A binder for this response regulator from Nostocaceae faces a surface of mixed chemistry. Nonpolar and aromatic side chains lie among charged ones, on a site assembled from helices, strands and loops. The problem is to cover the greasy parts closely without leaving polar groups stripped of water and short of partners.

Target sequence: MVDTRIFIVEDEILVAREIEGHLHSLGYHVVGIAASGETALEQIAELQPNLVLVDIVLKGEQDGIAVAQQVRDRFDIPVVYLTAYVDAPTLERAKRTYPFGYILKPGLFHSKKLLKCV

The starting binder is a nanobody: QVQLVESGGGSVQAGGSLRLSCAASGRTISDYSMAWFRQAPGKERENVAVIHRGVGITYYAESVKGRFTISRDNAKNTVYLQMNSLKPEDTAVYYCAADSAEYFIALNPRFYDYWGQGTQVTVSS

This is the structural model for those sequences.
């Protein structure tokens, strides 16, 4: 079984830690968390995760969709979005990055399906 | 647990319409997010549409948005794909798939545990 090494991109640290704790309880391994797109891309290059979870709505210079596009283009790493039922135009932009899926409620997500991303 | 059988495929001229059906047995479709995928020769299997379990939120591939509609009939335990304004590039084997995960909308085929055998759709110029 391939060890799933997850990187989280989420600008609210308490939310990111809650997601990390939930993923650990499901048996996943979180290797890093970043609050901004530039920091995320640098750390992803260094840590080489095999799955990236990205909040669609990410404050700062790059939104989560821009980050996801670069993760796909530069590293060829699967992306799953963390979503809170965003508006339709935002969702259409996200779809064009060809994500593996969307987690609708990360604190309630109860599946080992993320193992299938690797 | 759930068994899926597609029907309604066939040959049609460009601009035409077809309706695919996916009859489910063993379990009710209300417990699953249901999806249509397609695979053209020499290409990877790709998502066409998803209808999420529960509230029925739908997702469509950009290439079919506005032309295709996914729906379900819980009383008949059947999922449909209405395909309008068909184009030659829609030619593929179409597969119905089911995923039981809550709070996850899967777009990649590797997340789906239950699949039908597929039905061929051929669109001629």
């Amino acid at each position: 079984m391939v060890d799933t090494r997850i990187f989280i991109v989420e600008d609210e640290i308490l939310v990111a830690r809650e997601i990390e704790g939930h993923l650990h309880s499901l048996g996943y391994h979180v290797v890093g968390i970043a609050a901004s797109g530039e920091t995320a891309l640098e750390q992803i290059a260094e840590l080489q995760p095999n799955l990236v979870l990205v909040d669609i709505v990410l404050k700062g210079e790059q939104d989560g969709i821009a980050v996801a596009q670069q993760v796909r283009d530069r590293f060829d790493i699967p992306v799953v979005y963390l979503t809170a039922y965003v508006d339709a135009p935002t969702l259409e932009r996200a779809k064009r990055t060809y994500p593996f899926g969307y987690i609708l409620k990360p604190g309630l997500f109860h599946s080992k399906k993320l193992l299938k991303c690797v | 647990q759930v068994q899926l059988v597609e029907s309604g495929g066939g040959s049609v001229q460009a601009g035409g319409s077809l309706r695919l059906s996916c009859a489910a047995s063993g379990r009710t479709i209300s417990d699953y997010s249901m999806a249509w995928f397609r695979q053209a020769p020499g290409k990877e299997r790709e998502n066409v549409a998803v209808i999420h379990r529960g509230v029925g939120i739908t997702y469509y591939a950009e290439s079919v948005k506005g032309r295709f509609t996914i729906s379900r009939d819980n009383a008949k335990n059947t999922v449909y794909l209405q395909m309008n304004s068909l184009k030659p590039e829609d030619t593929a084997v179409y597969y119905c798939a089911a995923d039981s995960a809550e709070y996850f909308i899967a777009l990649n085929p590797r997340f789906y545990d239950y699949w039908g055998q597929g039905t061929q759709v051929t669109v001629s110029s």

Residues are numbered sequentially along each chain, not by an antibody scheme, and mutations always refer to the binder. Every structure, gain and loss described here is a computational estimate, not a measurement.

## Variant 1: Y103G

Y103 lies in the binder's CDR3. Its contacts are unknown, because the starting design cannot be placed reliably on the target. In this model, Y103G appears to leave the binder worse at binding. The variant has no reliable placement either, so contacts cannot explain the result. The starting design is kept.

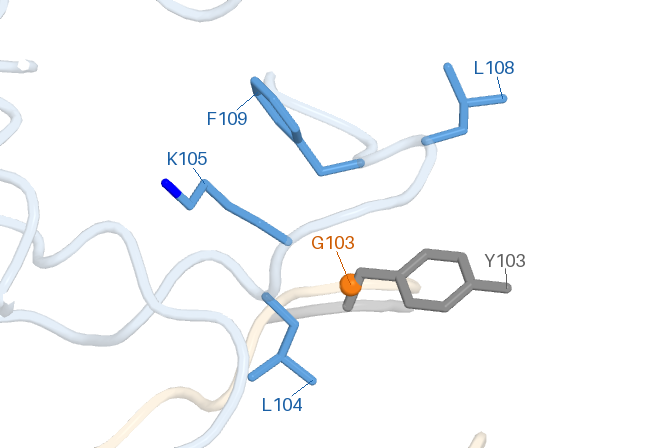
Y103G near target L104, K105, L108 and F109, with the old side chain gray, the new one orange and target residues blue. Throughout, dashed lines are the polar contacts of just the one model drawn; the description keeps to bonds found in a majority of the models.

## Variant 2: N108H

N108, also in CDR3, likewise has no assignable contacts. Applied to this binder, N108H is predicted to be beneficial. A credible complex emerges, with H108 resting against target F100. The imidazole ring may offer that phenylalanine a broader face than the amide does. This becomes the best design so far.

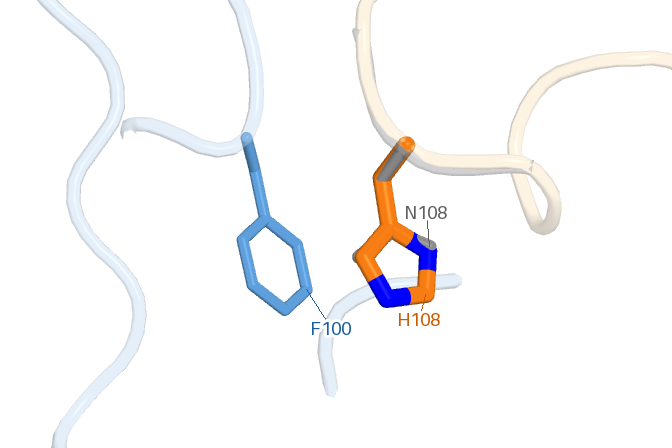
N108H near target F100.

## Variant 3: V55L/A106P

V55 in CDR2 grazes target Y85, and A106 in CDR3 grazes target F100. In terms of predicted binding, V55L/A106P presumably makes the binder inferior to the best design so far. The complex becomes too uncertain to read. Proline restricts the backbone and could distort CDR3, but the leucine may share the blame.

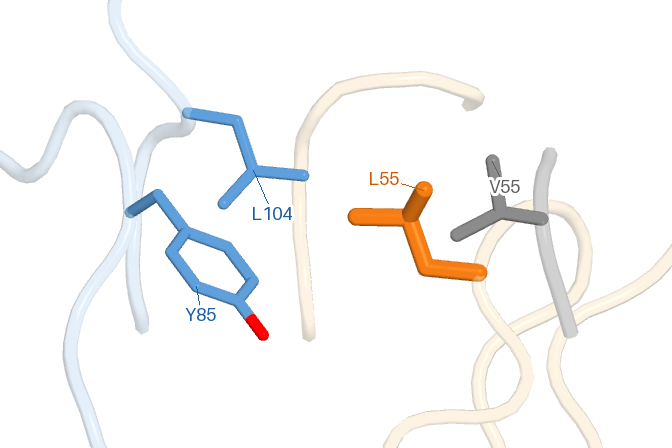
V55L near target Y85 and L104.

## Variant 4: V55L/I57L/A106P

The same pair is joined by a mutation of CDR2 residue I57, which lies against target Y85. The three together appear, in this model, to weaken binding. Again no dependable complex forms. Moving the side-chain branch at position 57 does not rescue the other two mutations, and its own effect remains unknown.

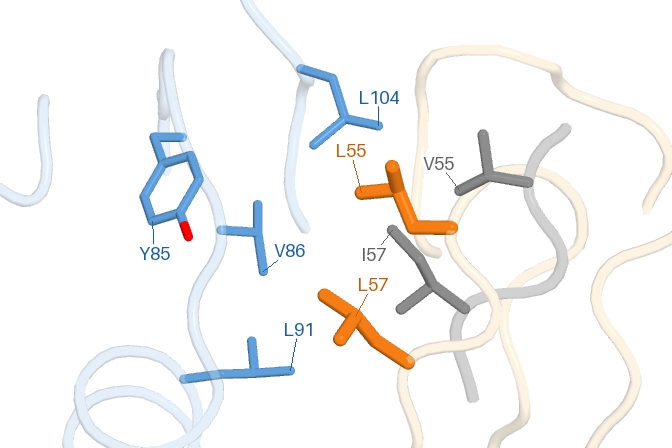
V55L/I57L near target Y85, V86, L91 and L104.

## Variant 5: D99E

D99 in CDR3 forms a salt bridge with target K113. D99E is predicted to be strongly detrimental to binding, and the binder loses its defined position. Glutamate keeps the charge but adds a methylene group, which suggests that the reach or flexibility of this side chain matters as well as its sign.

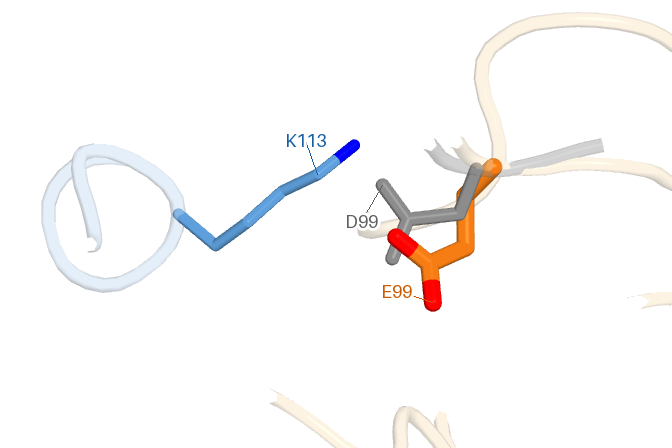
D99E near target K113.

## Variant 6: Y103R/L107F

Binder Y103 makes a main-chain hydrogen bond with target L104 and packs against K105 and L108. Binder L107 bonds similarly with target F100 and leans on Y102. In terms of predicted binding, Y103R/L107F is inferior to the best design so far. No trustworthy arrangement remains. Arginine brings positive charge near a lysine and phenylalanine adds bulk, and either could be the cause.

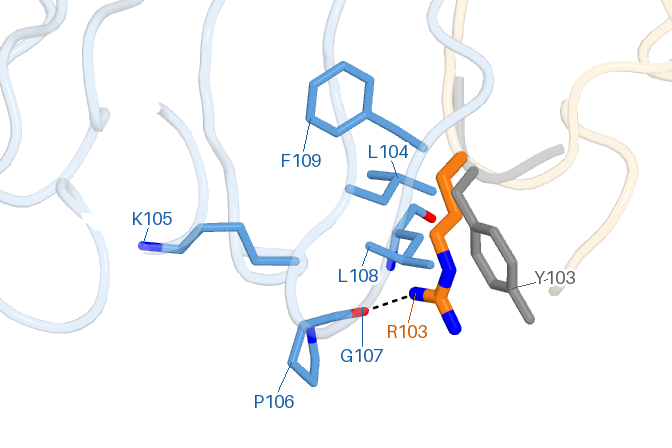
Y103R near target residues L104 through F109.

## Variant 7: R110H

R110 in CDR3 lies against target K116 and donates a hydrogen bond to its backbone. In this model, R110H appears to leave the binder far worse at binding. The complex is no longer well defined. Histidine is shorter and usually uncharged, so it probably cannot reproduce arginine's long reach to a backbone carbonyl.

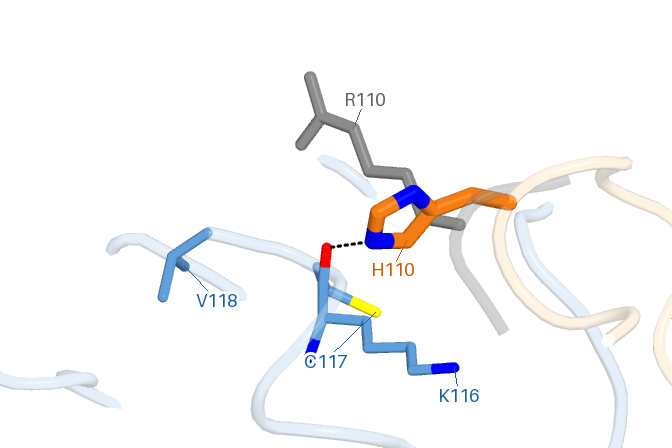
R110H near target K116, C117 and V118.

## Variant 8: A106P/H108N

Both binder residues meet target F100, A106 lightly and H108 more fully. Applied together, A106P/H108N is predicted to be very harmful to binding. The variant has no convincing placement. It amounts to the starting sequence plus a proline, so it surrenders the earlier gain while possibly straining the loop. N108H remains the only mutation carried forward.

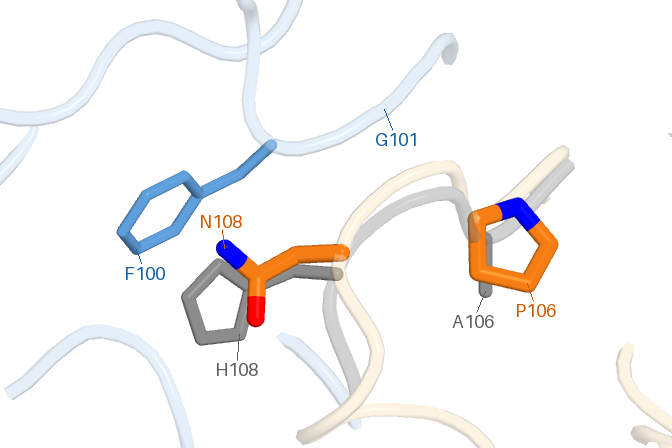
H108N/A106P near target F100 and G101.

## Variant 9: I57L/R110I/F111L

Binder I57 touches target Y85, and R110 packs and hydrogen-bonds at target K116. F111 in CDR3 sits against target F100, K113, K116 and C117, with a backbone hydrogen bond to K113. I57L/R110I/F111L is expected to make the binder superior to the best design so far.

L57 has no lasting contact, and I110 keeps the packing on K116 without the hydrogen bond. L111 retains all of the phenylalanine's contacts except K116. Elsewhere, binder Y103 shifts from target K105 to G107, while binder H52 and F104 lose target L104 and F109, respectively. These losses hardly explain a gain. Leucine may fit more comfortably at 111, but no mutation is isolated. All three are carried forward.

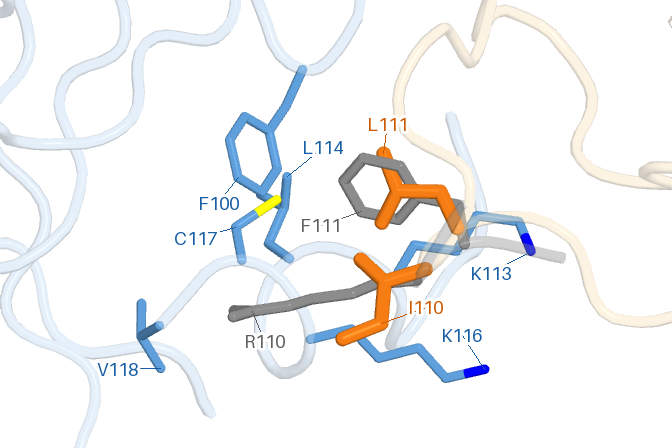
F111L/R110I near target F100, K113, K116 and C117.

## Variant 10: G54L/L107Y

G54 in CDR2 has no persistent contact. Binder L107 packs against target P99 and Y102 and shares a main-chain bond with F100. G54L/L107Y appears to lower affinity in this model. L54 only brushes target Y85. Y107 keeps the bond and Y102 but trades P99 for K95, and binder I110 leaves target K116. The larger ring may fit poorly where leucine sat, although losing glycine's flexibility could also cost something.

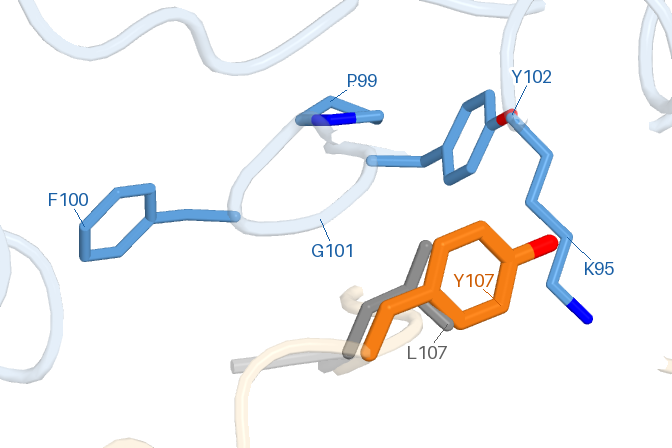
L107Y near target K95, P99, F100 and Y102.

## Variant 11: G54M/Y103Q/A106I

Binder G54 is free of the target and A106 skims target F100 and G101. Y103 bonds to the target L104 backbone and covers G107, L108 and F109. The combination G54M/Y103Q/A106I is predicted to be detrimental to binding.

M54 finds no steady partner and I106 adds no real packing. Q103 keeps the backbone bond and G107 but loses L108 and F109. Binder F104 gains target L114, while I110 loses K116. A plausible cost is that glutamine covers the nonpolar loop less well than an aromatic ring.

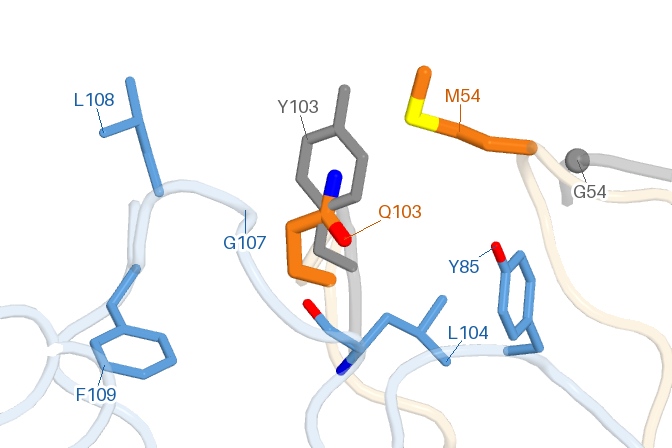
Y103Q/G54M near target Y85, L104, G107, L108 and F109.

## Variant 12: H108N/I110R

Binder H108 packs on target F100 and shares a main-chain bond with it, while I110 rests on target K116. H108N/I110R, which restores two original residues, is predicted to bind better than the best design so far.

N108 keeps both interactions with F100, and R110 hydrogen-bonds to the backbones of target K116 and C117. Binder H52, Y103 and F104 regain target L104, K105 and F109, respectively, as Y103 leaves G107. Arginine probably helps by satisfying carbonyls at the end of the target's helix. The earlier advantage of histidine at 108 seems to depend on the surrounding sequence. Both reversions are kept.

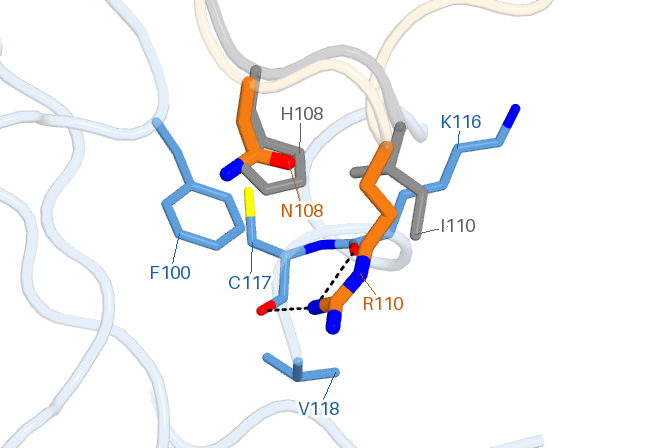
I110R/H108N near target F100, K116, C117 and V118.

## Variant 13: D99E/N108H

Binder D99 pairs with target K113, and N108 packs and hydrogen-bonds at target F100. In this model, D99E/N108H appears to leave the binder worse at binding. Both new residues preserve those interactions. However, binder H52 loses target L104, and Y103 exchanges target K105 and L108 for G107. The longer acid may keep its salt bridge by displacing the loop, in keeping with the earlier D99E result, though histidine could contribute.

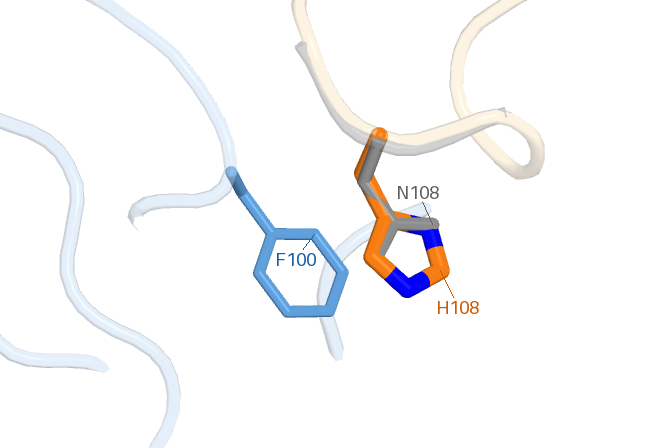
N108H near target F100.

## Variant 14: G54S/Y103N/R110A

Binder G54 has no regular partner. Y103 bonds to the target L104 backbone and packs on K105 and L108, and R110 bonds to the backbones of target K116 and C117. G54S/Y103N/R110A is predicted to be severely detrimental to binding.

S54 stays unengaged. N103 keeps the L104 bond, packs on G107 and L108, and adds a bond to the L108 backbone. A110 scarcely reaches K116, and binder F104 loses target F109. The new hydrogen bond apparently cannot repay the removal of both the ring and the guanidinium group.

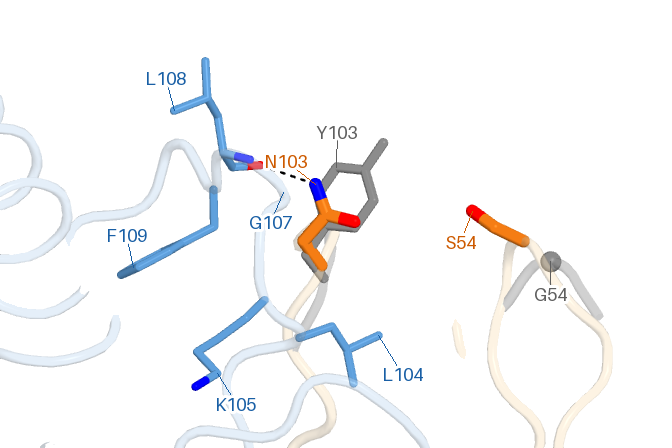
Y103N/G54S near target L104, K105, G107, L108 and F109.

## Variant 15: F104W/I105F/L107V

These mutations affect the middle of CDR3. Binder F104 nestles against target G101, Y102, I103, F109 and K113. I105 packs on target Y102 and L104, and L107 on P99 and Y102, with main-chain bonds to Y102 and F100, respectively. F104W/I105F/L107V is expected to make the binder far inferior to the best design so far.

W104 keeps I103 and K113 but exchanges its other partners for V80 and L114. F105 loses L104, V107 loses P99, and binder R110 loses its bond to target C117. Both main-chain bonds survive and all three residues remain hydrophobic, so side-chain shape is the likely problem.

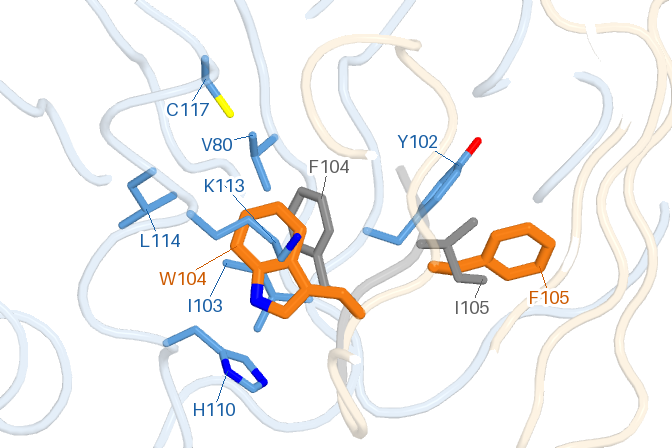
F104W/I105F near target V80, Y102, I103, K113 and L114.

## Variant 16: Y59W/Y103F/N108V

Y59 in CDR2 just reaches target K95. Binder Y103 packs on target K105 and L108, N108 packs on F100, and they make main-chain bonds to L104 and F100, respectively. In this model, Y59W/Y103F/N108V appears to weaken binding.

W59 packs on target L91 and K95, and binder L57 gains V86. F103 keeps its bond but moves from K105 to G107, while V108 retains packing and loses its bond. Valine may disfavor the backbone shape that asparagine allows, and the added nonpolar contacts do not seem to compensate.

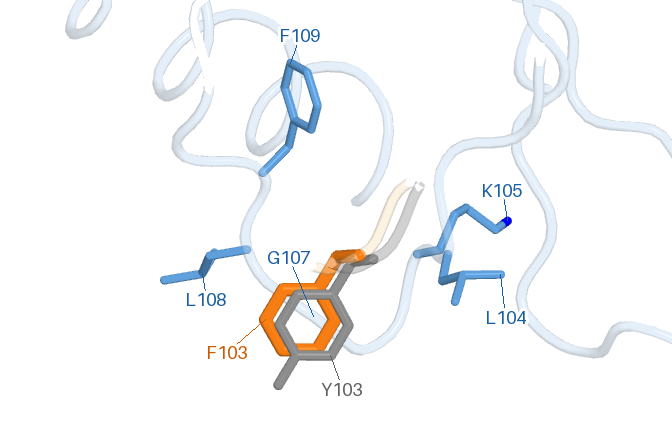
Y103F near target L104, K105, G107, L108 and F109.

## What the site asks of a binder

The best design overall is variant 12: QVQLVESGGGSVQAGGSLRLSCAASGRTISDYSMAWFRQAPGKERENVAVIHRGVGLTYYAESVKGRFTISRDNAKNTVYLQMNSLKPEDTAVYYCAADSAEYFIALNPRLYDYWGQGTQVTVSS

It differs from the start only by I57L/F111L, yet is predicted to bind far better, with moderate confidence in the modelled interface. L111 touches the target and L57 does not do so steadily, which makes F111L the likelier source of the gain, although neither was tried alone.

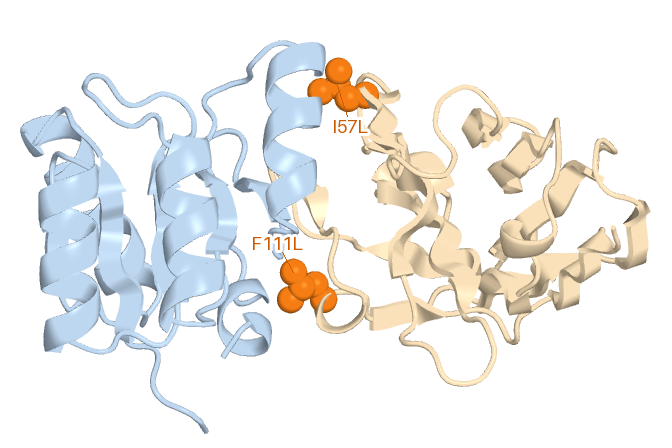
The final complex, with the target pale blue, the binder pale orange and the side chains that differ from the start as orange spheres.

The predictions favor a CDR3 that runs along target residues 100 to 104, making main-chain hydrogen bonds from binder positions 103, 105, 107 and 108. Its side chains need particular shapes: tyrosine at 103 over the target loop, phenylalanine at 104 against the strand, and isoleucine at 105 and leucine at 107 on target Y102. Asparagine serves at 108 in the final context, and leucine at 111 fits between target F100 and the helix carrying K113.

Polar groups complete the interface. Binder D99 pairs with target K113, binder D113 with K113 and K116, and R110 reaches the backbone at K116 and C117. Outside CDR3, binder H52 touches target L104, Y60 hydrogen-bonds to K95, and E62 pairs with R96 despite lying near the like-charged E92.

The predictions argue against lengthening D99, removing the ring at 103, or placing histidine or alanine at 110. On the weaker evidence of combined mutations, they also disfavor proline at 106, replacing G54, and larger rings at 104, 105 or 107.